The target is the ribosomal protein S18 acetylase RimI, from Pseudomonadota: MTLRPATDSDRAALFDLHRTVFHSHIEKIWGWNESWQLSHFAAEFACAATSVIEADGQIVGYVQILDQEDRIYVQNIAVSQEFQRKGIGTRILKKLQLNAAARNVPVQLGVFRTNTLAQRLYESLGFRRTGETTTHIEMSWAAN

The starting design is a minibinder of 63 residues: SEEKRIEYFQYEGEKAMRLAEVNLTKDQVDALKDGFSKAKIADDFQEVVKLAIKLIREAAANQ

Predicted structure:
């Protein structure tokens, strides 16, 4: 498993992955609007630091971060269903935690209130709940 | 439903505002925050999110 910066040639494949990972969640909660999702994804792809997760010569996921002066925010992290539960998410988050520790800043993210598996993963990695919104739980991790 | 549409655009708005805070000017961010604070119906929230996305994409294109 490796991480590499995304390029414009990855955009379509990464949106397809975004759709496959998030479609059922968004459809169940609100309904999926393809054109709206494309527009928001384009903004994220243009402005967040997007990295491609590769395993065995395949794109298996992506991570998007907002690298701010006072924190690293995980805007999106997605792993394809075929590769879930193989420790890929853990490896990515540990890499982000090492980078954040080196810079003495926290790693922060939000997770859907309904996504209890992801919540448990983040807690096992030392993330703590810091708040909530209508739809998700806010979490933070710091080296200290 | 109208309530679900509002919830959706609030969620999309939170995501867009994180991008806006990194990419837009303080005045633009404050204007977007003001728009969300005044929004009452789903279409209001939707229009503020559309504006945020537009400004973010314009900022990216100018770099």
């Amino acid at each position: 498993m490796t991480l590499r910066p995304a390029t414009d040639s990855d955009r379509a494949a990464l949106f397809d992955l975004h759709r496959t990972v998030f479609h059922s969640h968004i459809e169940k909660i609100w309904g999926w609007n393809e054109s709206w999702q494309l527009s928001h994804f384009a903004a994220e792809f243009a402005c967040a630091a997007t990295s491609v997760i590769e395993a065995d010569g395949q794109i298996v996921g992506y991570v998007q971060i907002l690298d701010q002066e006072d924190r690293i925010y995980v805007q999106n992290i997605a792993v394809s269903q075929e590769f879930q539960r193989k420790g890929i998410g853990t490896r990515i988050l540990k890499k982000l935690q090492l980078n954040a520790a080196a810079r003495n800043v926290p790693v922060q993210l939000g997770v859907f209130r309904t996504n209890t598996l992801a919540q448990r993963l983040y807690e096992s990695l030392g993330f703590r709940r810091t708040g909530e919104t209508t739809t998700h739980i806010e979490m933070s991790w710091a080296a200290n | 439903s109208e309530e679900k549409r509002i919830e959706y655009f609030q969620y999309e708005g939170e995501k867009a505002m994180r991008l806006a805070e990194v990419n837009l000017t303080k005045d633009q961010v404050d204007a977007l925050k003001d728009g969300f604070s005044k929004a009452k119906i789903a279409d209001d929230f939707q229009e503020v999110v559309k504006l945020a996305i537009k400004l973010i994409r314009e900022a990216a294109a100018n770099q």

The site on RimI includes a helical surface bearing Trp30, Trp36, His40, Glu44 and Cys47, strand residues such as Tyr73, Gln75 and Asn76, and a loop from Thr133 to Thr135. The binder meets it with helices 1 and 3. All structures and binding effects here come from computation, not measurement. Each mutant carries one or more swaps in the binder and is compared with the reference, the best design so far.

The first mutant is Lys4→His + Glu12→Pro + Glu14→Lys + Val49→Lys, and the predicted verdict is strongly destabilizing for binding. No reliable complex emerges. In the reference, binder Glu12 hydrogen-bonds to target Gln37 and His40, and binder Val49 rests on target Trp36, while positions 4 and 14 only graze the surface. Proline may disrupt helix 1, and lysine may suit position 49 poorly, but the effects cannot be separated.

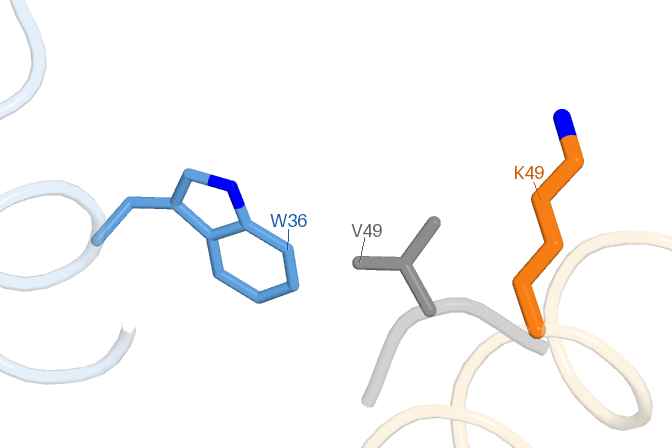
Val49→Lys is overlaid on the reference pose near target Trp36, with the old side chain gray, the new one orange and the target blue. Here and below, any dashes link polar atoms that lie close in one sampled model; some don't hold up in repeat predictions, and the text doesn't count them.

The expected effect of Ala60→Phe on affinity is detrimental. The alanine, on helix 3, touches target Ala46. The phenyl ring keeps that contact and reaches target Cys47, as binder Leu19 now does too. These added contacts do not explain the loss, though the ring may be too bulky here.

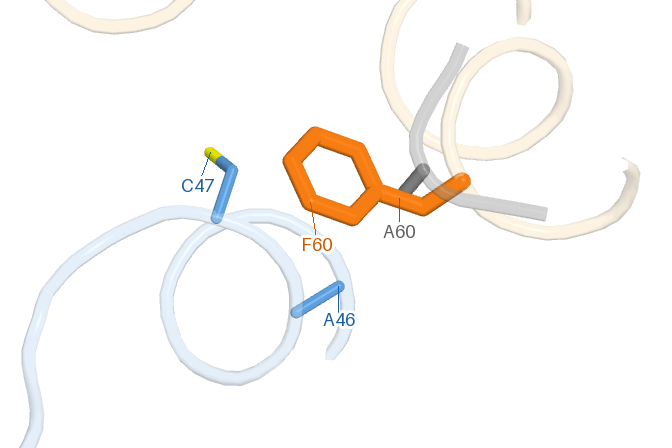
Ala60→Phe is shown with target Ala46 and Cys47.

If we introduce Glu7→Phe, the prediction is much looser binding. The glutamate, on helix 1, hydrogen-bonds to target Trp30 and lies against target Thr134 and Thr135. The mutant cannot be placed with confidence, plausibly because phenylalanine crowds this space and cannot accept the hydrogen bond.

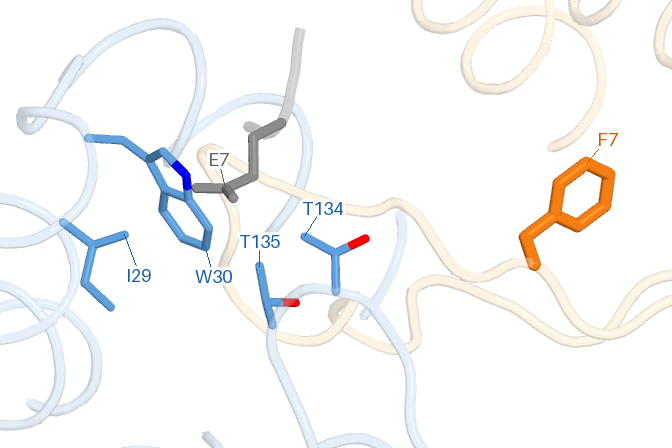
Glu7→Phe is overlaid on the reference pose among target Ile29, Trp30, Thr134 and Thr135.

The Ile56→Met mutant's modelled binding parallels that of the reference. Either side chain reaches from helix 3 to target Cys47, suggesting that one nonpolar group can replace the other. Nearby, binder Leu19 trades target Ala43 for Cys47 and Ala48, and binder Asn23 gains a hydrogen bond to the target backbone, without net benefit. The swap is not kept.

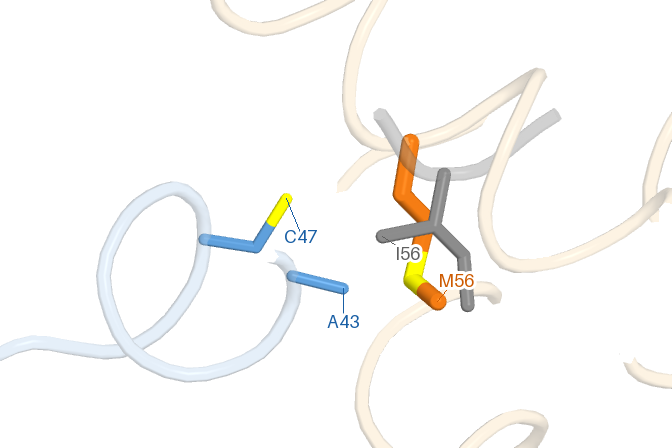
Ile56→Met is shown with target Ala43 and Cys47.

For Asn23→Lys, the computed verdict is neutral for binding. Lysine leans from helix 1 onto target Cys47 as asparagine does, and its charge finds no partner. Small contact gains and losses elsewhere appear to balance, and asparagine stays.

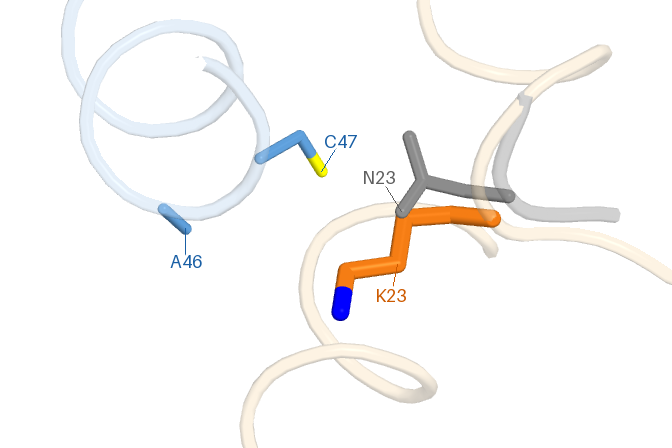
Asn23→Lys is shown with target Ala46 and Cys47.

The predicted effect of Lys50→Leu on affinity is detrimental. Both residues, on helix 3, lie against target Trp36, so the local contact offers no explanation. The cost may be indirect, since binder Glu7 loses touch with target Thr135 and binder Arg18 loses its hydrogen bond to target Tyr73. However, the neutral Asn23→Lys mutant shares those losses.

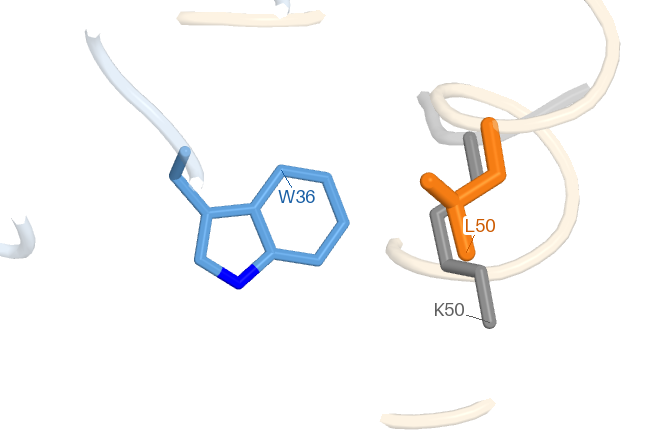
Lys50→Leu is shown with target Trp36.

If we introduce Lys15→Asp, we expect far looser binding. The lysine, on helix 1, forms a salt bridge with target Glu44 and hydrogen-bonds to target Asn76, while its backbone bonds to target Gln75. The mutant has no dependable binding mode. Aspartate is shorter and negative, so it probably replaces attraction to the target glutamate with repulsion.

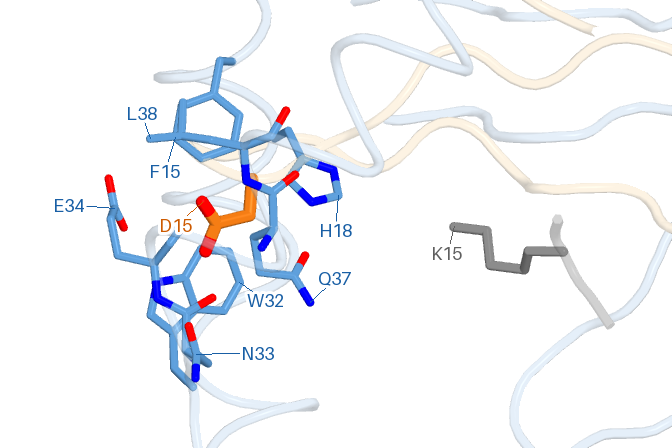
Lys15→Asp is overlaid on the reference pose, with target residues including Trp32, Asn33, Glu34 and Gln37.

In predicted binding, the Glu7→Phe + Tyr8→Ile + Gln46→Ile + Ile53→Tyr mutant falls far below the reference. Its placement is uncertain. In the reference, binder Tyr8 spans target Trp30 and Trp36 and hydrogen-bonds to target Gln37, while binder Gln46 and Ile53 also touch target Trp36. Because Glu7→Phe is very damaging alone, we learn little about the other swaps.

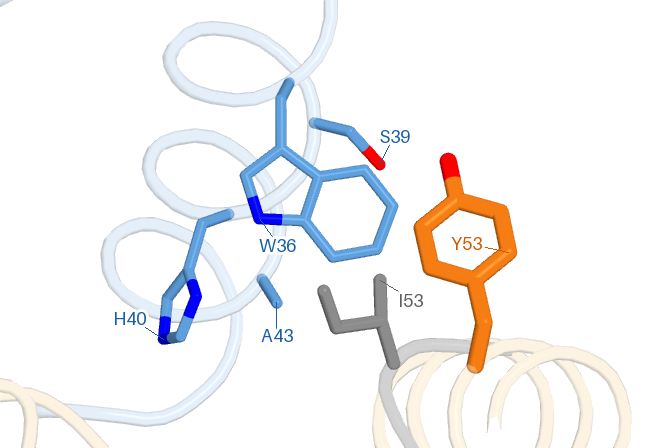
Ile53→Tyr is overlaid on the reference pose near target Trp36, Ser39, His40 and Ala43.

For Arg18→Leu, the modelled verdict is strongly destabilizing for binding. The arginine extends from helix 1 to lie on target Tyr73 and hydrogen-bond to both that residue and target Gln75. Leucine gives no convincing complex, probably because it has neither the reach nor the donor groups for these polar strand residues.

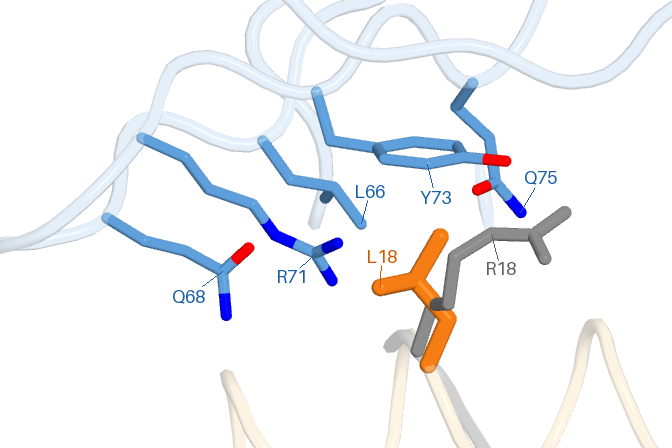
Arg18→Leu is overlaid on the reference pose near target Leu66, Gln68, Arg71, Tyr73 and Gln75.

The expected effect of Glu7→Ser on affinity is beneficial. Serine keeps the hydrogen bond to target Trp30 and gives up the contacts with target Thr134 and Thr135. Together with the phenylalanine result, this suggests that the space beside the loop suits a small polar group. This mutant replaces the starting design as the reference.

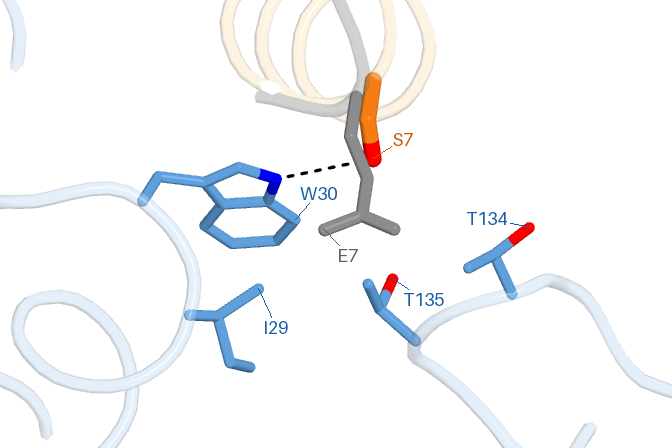
Glu7→Ser is shown with target Ile29, Trp30, Thr134 and Thr135.

If we introduce Glu12→Leu, the prediction is much tighter binding. In the current reference, this helix 1 glutamate touches and hydrogen-bonds to target His40. Leucine lies against both target Trp36 and His40, and its backbone bonds to the histidine. Binder Tyr8 also reaches target Asn33, and binder Lys15 gains a hydrogen bond to the backbone of target Gln75. Leucine probably covers the two rings without the cost of stripping water from a charge. The swap is carried forward.

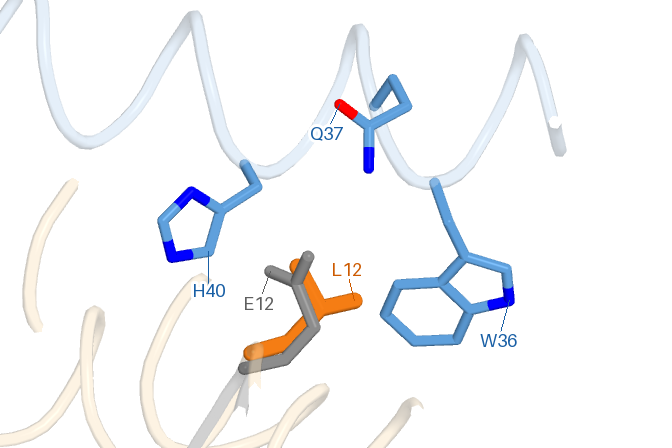
Glu12→Leu is shown with target Trp36, Gln37 and His40.

The Glu14→Arg + Lys50→Ala + Ile56→Leu + Arg57→Leu mutant outperforms the reference in computed binding. Binder Arg14 and Ala50 settle against target Thr133 and Trp36, respectively, which their predecessors only brush. Position 56 keeps its contacts with target Ala43 and Cys47. At position 57 on helix 3, arginine touches target Ala43 and lies near the like charge of target Arg11, whereas leucine rests on target Ala42. Relief of that repulsion may help, but no swap is isolated. All four enter the reference.

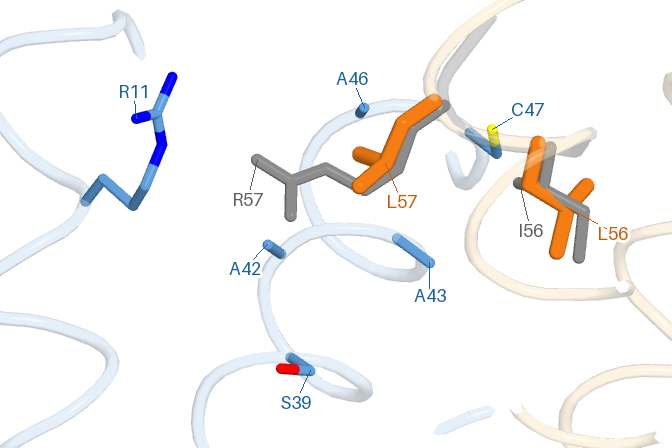
Arg57→Leu and Ile56→Leu are shown with target Arg11, Ser39, Ala42, Ala43, Ala46 and Cys47.

For Ala50→Met, the predicted verdict is neutral for binding. Methionine touches target Trp36 just as alanine does, and its extra length finds no new partner. Alanine is retained.

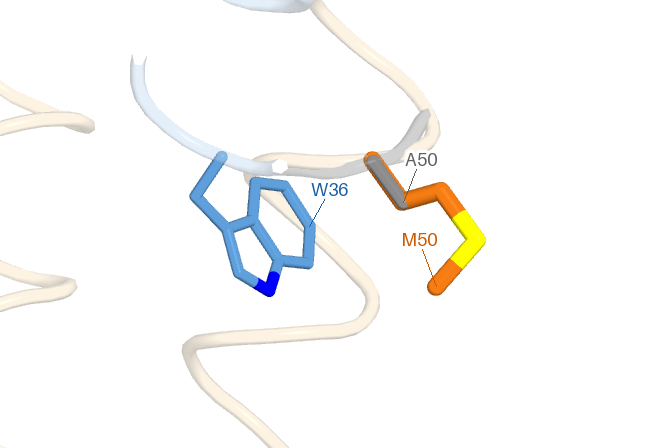
Ala50→Met is shown with target Trp36.

No appreciable effect on affinity is expected from Lys15→Arg. Arginine reproduces the salt bridge with target Glu44, the contact with target His40 and the hydrogen bonds to target Gln75 and Asn76. Set against the aspartate result, this suggests that a long, positive side chain is what matters. Lysine stays.

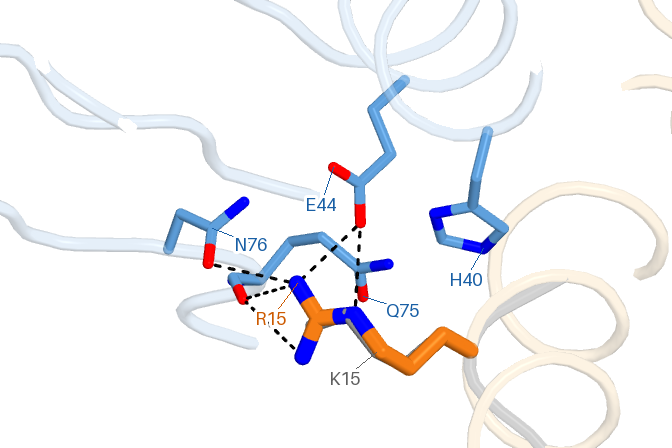
Lys15→Arg is shown with target His40, Glu44, Gln75 and Asn76.

If we introduce Leu12→Asn, we expect far looser binding. Leucine covers target Trp36 and His40, whereas the mutant finds no reliable position on the target. Asparagine is close to leucine in size, which points to polarity as the problem. It also offers less hydrocarbon to the rings than the original glutamate.

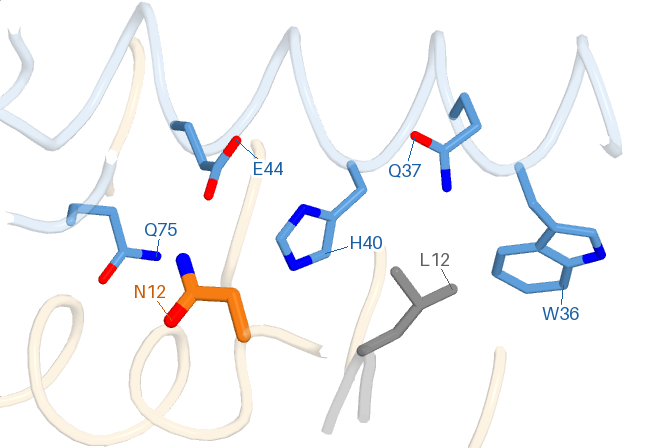
Leu12→Asn is overlaid on the reference pose near target Trp36, Gln37, His40, Glu44 and Gln75.

The Ser7→Asp mutant's predicted binding roughly matches that of the reference. Aspartate keeps the hydrogen bond to target Trp30 and adds one to target Thr134, while binder Tyr11 loses contact with target Phe112. Since negative charge is tolerated, the drawback of glutamate here is more likely its length. Serine is retained.

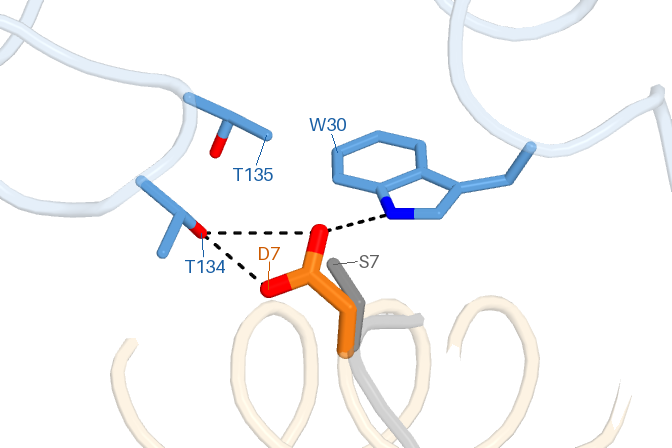
Ser7→Asp is shown with target Trp30, Thr134 and Thr135.

For Gln46→Val, the computed verdict is neutral for binding. Both side chains meet target Trp36 from helix 3, and no other contact changes. The position appears to accept either chemistry, and glutamine stays.

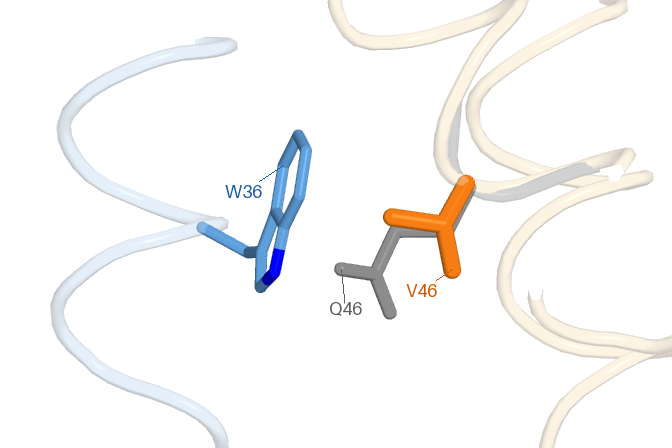
Gln46→Val is shown with target Trp36.

Little effect on affinity is predicted for Tyr11→Val. The tyrosine, on helix 1, touches target Trp30, Phe112 and His136. Valine loses only the phenylalanine contact, while binder Ile53 picks up target Ala43. An aromatic ring thus seems dispensable here, but the reference is unchanged.

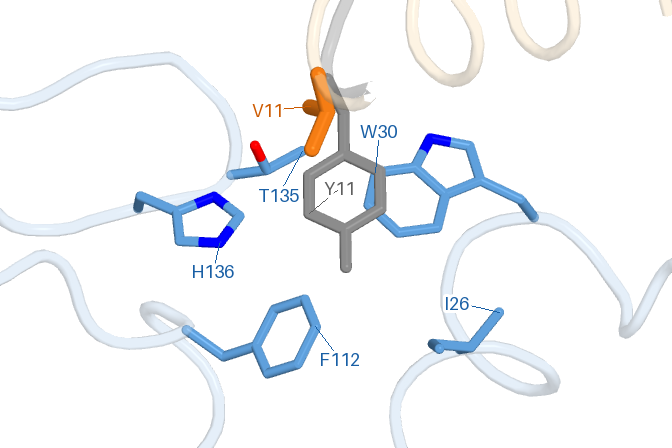
Tyr11→Val is shown with target Ile26, Trp30, Phe112, Thr135 and His136.

If we introduce Lys15→Thr + Ala16→Lys + Leu19→Ile + Leu56→Phe, the prediction is much looser binding. No trustworthy complex results. Threonine cannot supply the salt bridge to target Glu44, and lysine adds bulk where alanine skims target His40. The other swaps reshape side chains that both rest on target Ala43 and Cys47. The lost salt bridge is a likely contributor, although the blame cannot be apportioned, and none of the swaps is kept.

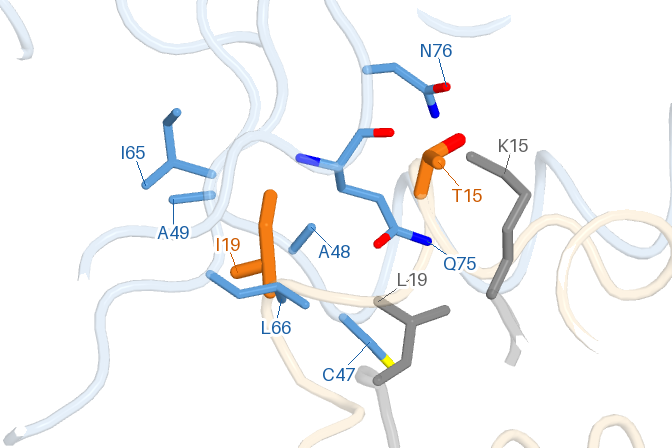
Leu19→Ile and Lys15→Thr are overlaid on the reference pose, with target residues including Cys47, Ala48, Leu66, Gln75 and Asn76.

The best design of the series carries Glu7→Ser + Glu12→Leu + Glu14→Arg + Lys50→Ala + Ile56→Leu + Arg57→Leu. It is predicted to bind far better than the starting design, through a confidently modelled interface.

Its sequence is: SEEKRISYFQYLGRKAMRLAEVNLTKDQVDALKDGFSKAKIADDFQEVVALAIKLLLEAAANQ

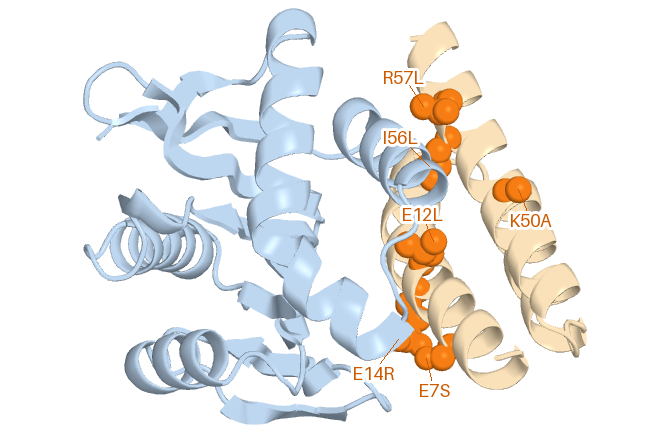
The whole final complex is shown with the target pale blue, the binder pale orange and the side chains that differ from the start as orange spheres.

The predictions favor a binder anchored by helix 1. Position 12 does best with nonpolar leucine against target Trp36 and His40, and position 15 with lysine or arginine paired with target Glu44. Position 18 favors arginine reaching target Tyr73 and Gln75, and position 7 a small hydrogen-bond acceptor, serine or aspartate, beside target Trp30. Around these anchors, binder Tyr8, Phe9, Val49 and Ile53 cover target Trp36, and binder leucines 19, 56 and 57 line the target surface from Ala42 to Ala48, although their individual contributions are unresolved.

Binder positions 11, 23, 46 and 56 allow some variation, while added nonpolar bulk at position 50 brings no predicted gain. The changes to avoid are phenylalanine at 7 or 60, a short polar residue at 12, an acid at 15 and a nonpolar replacement at 18. A positive charge at 57, close to target Arg11, is probably also best left out.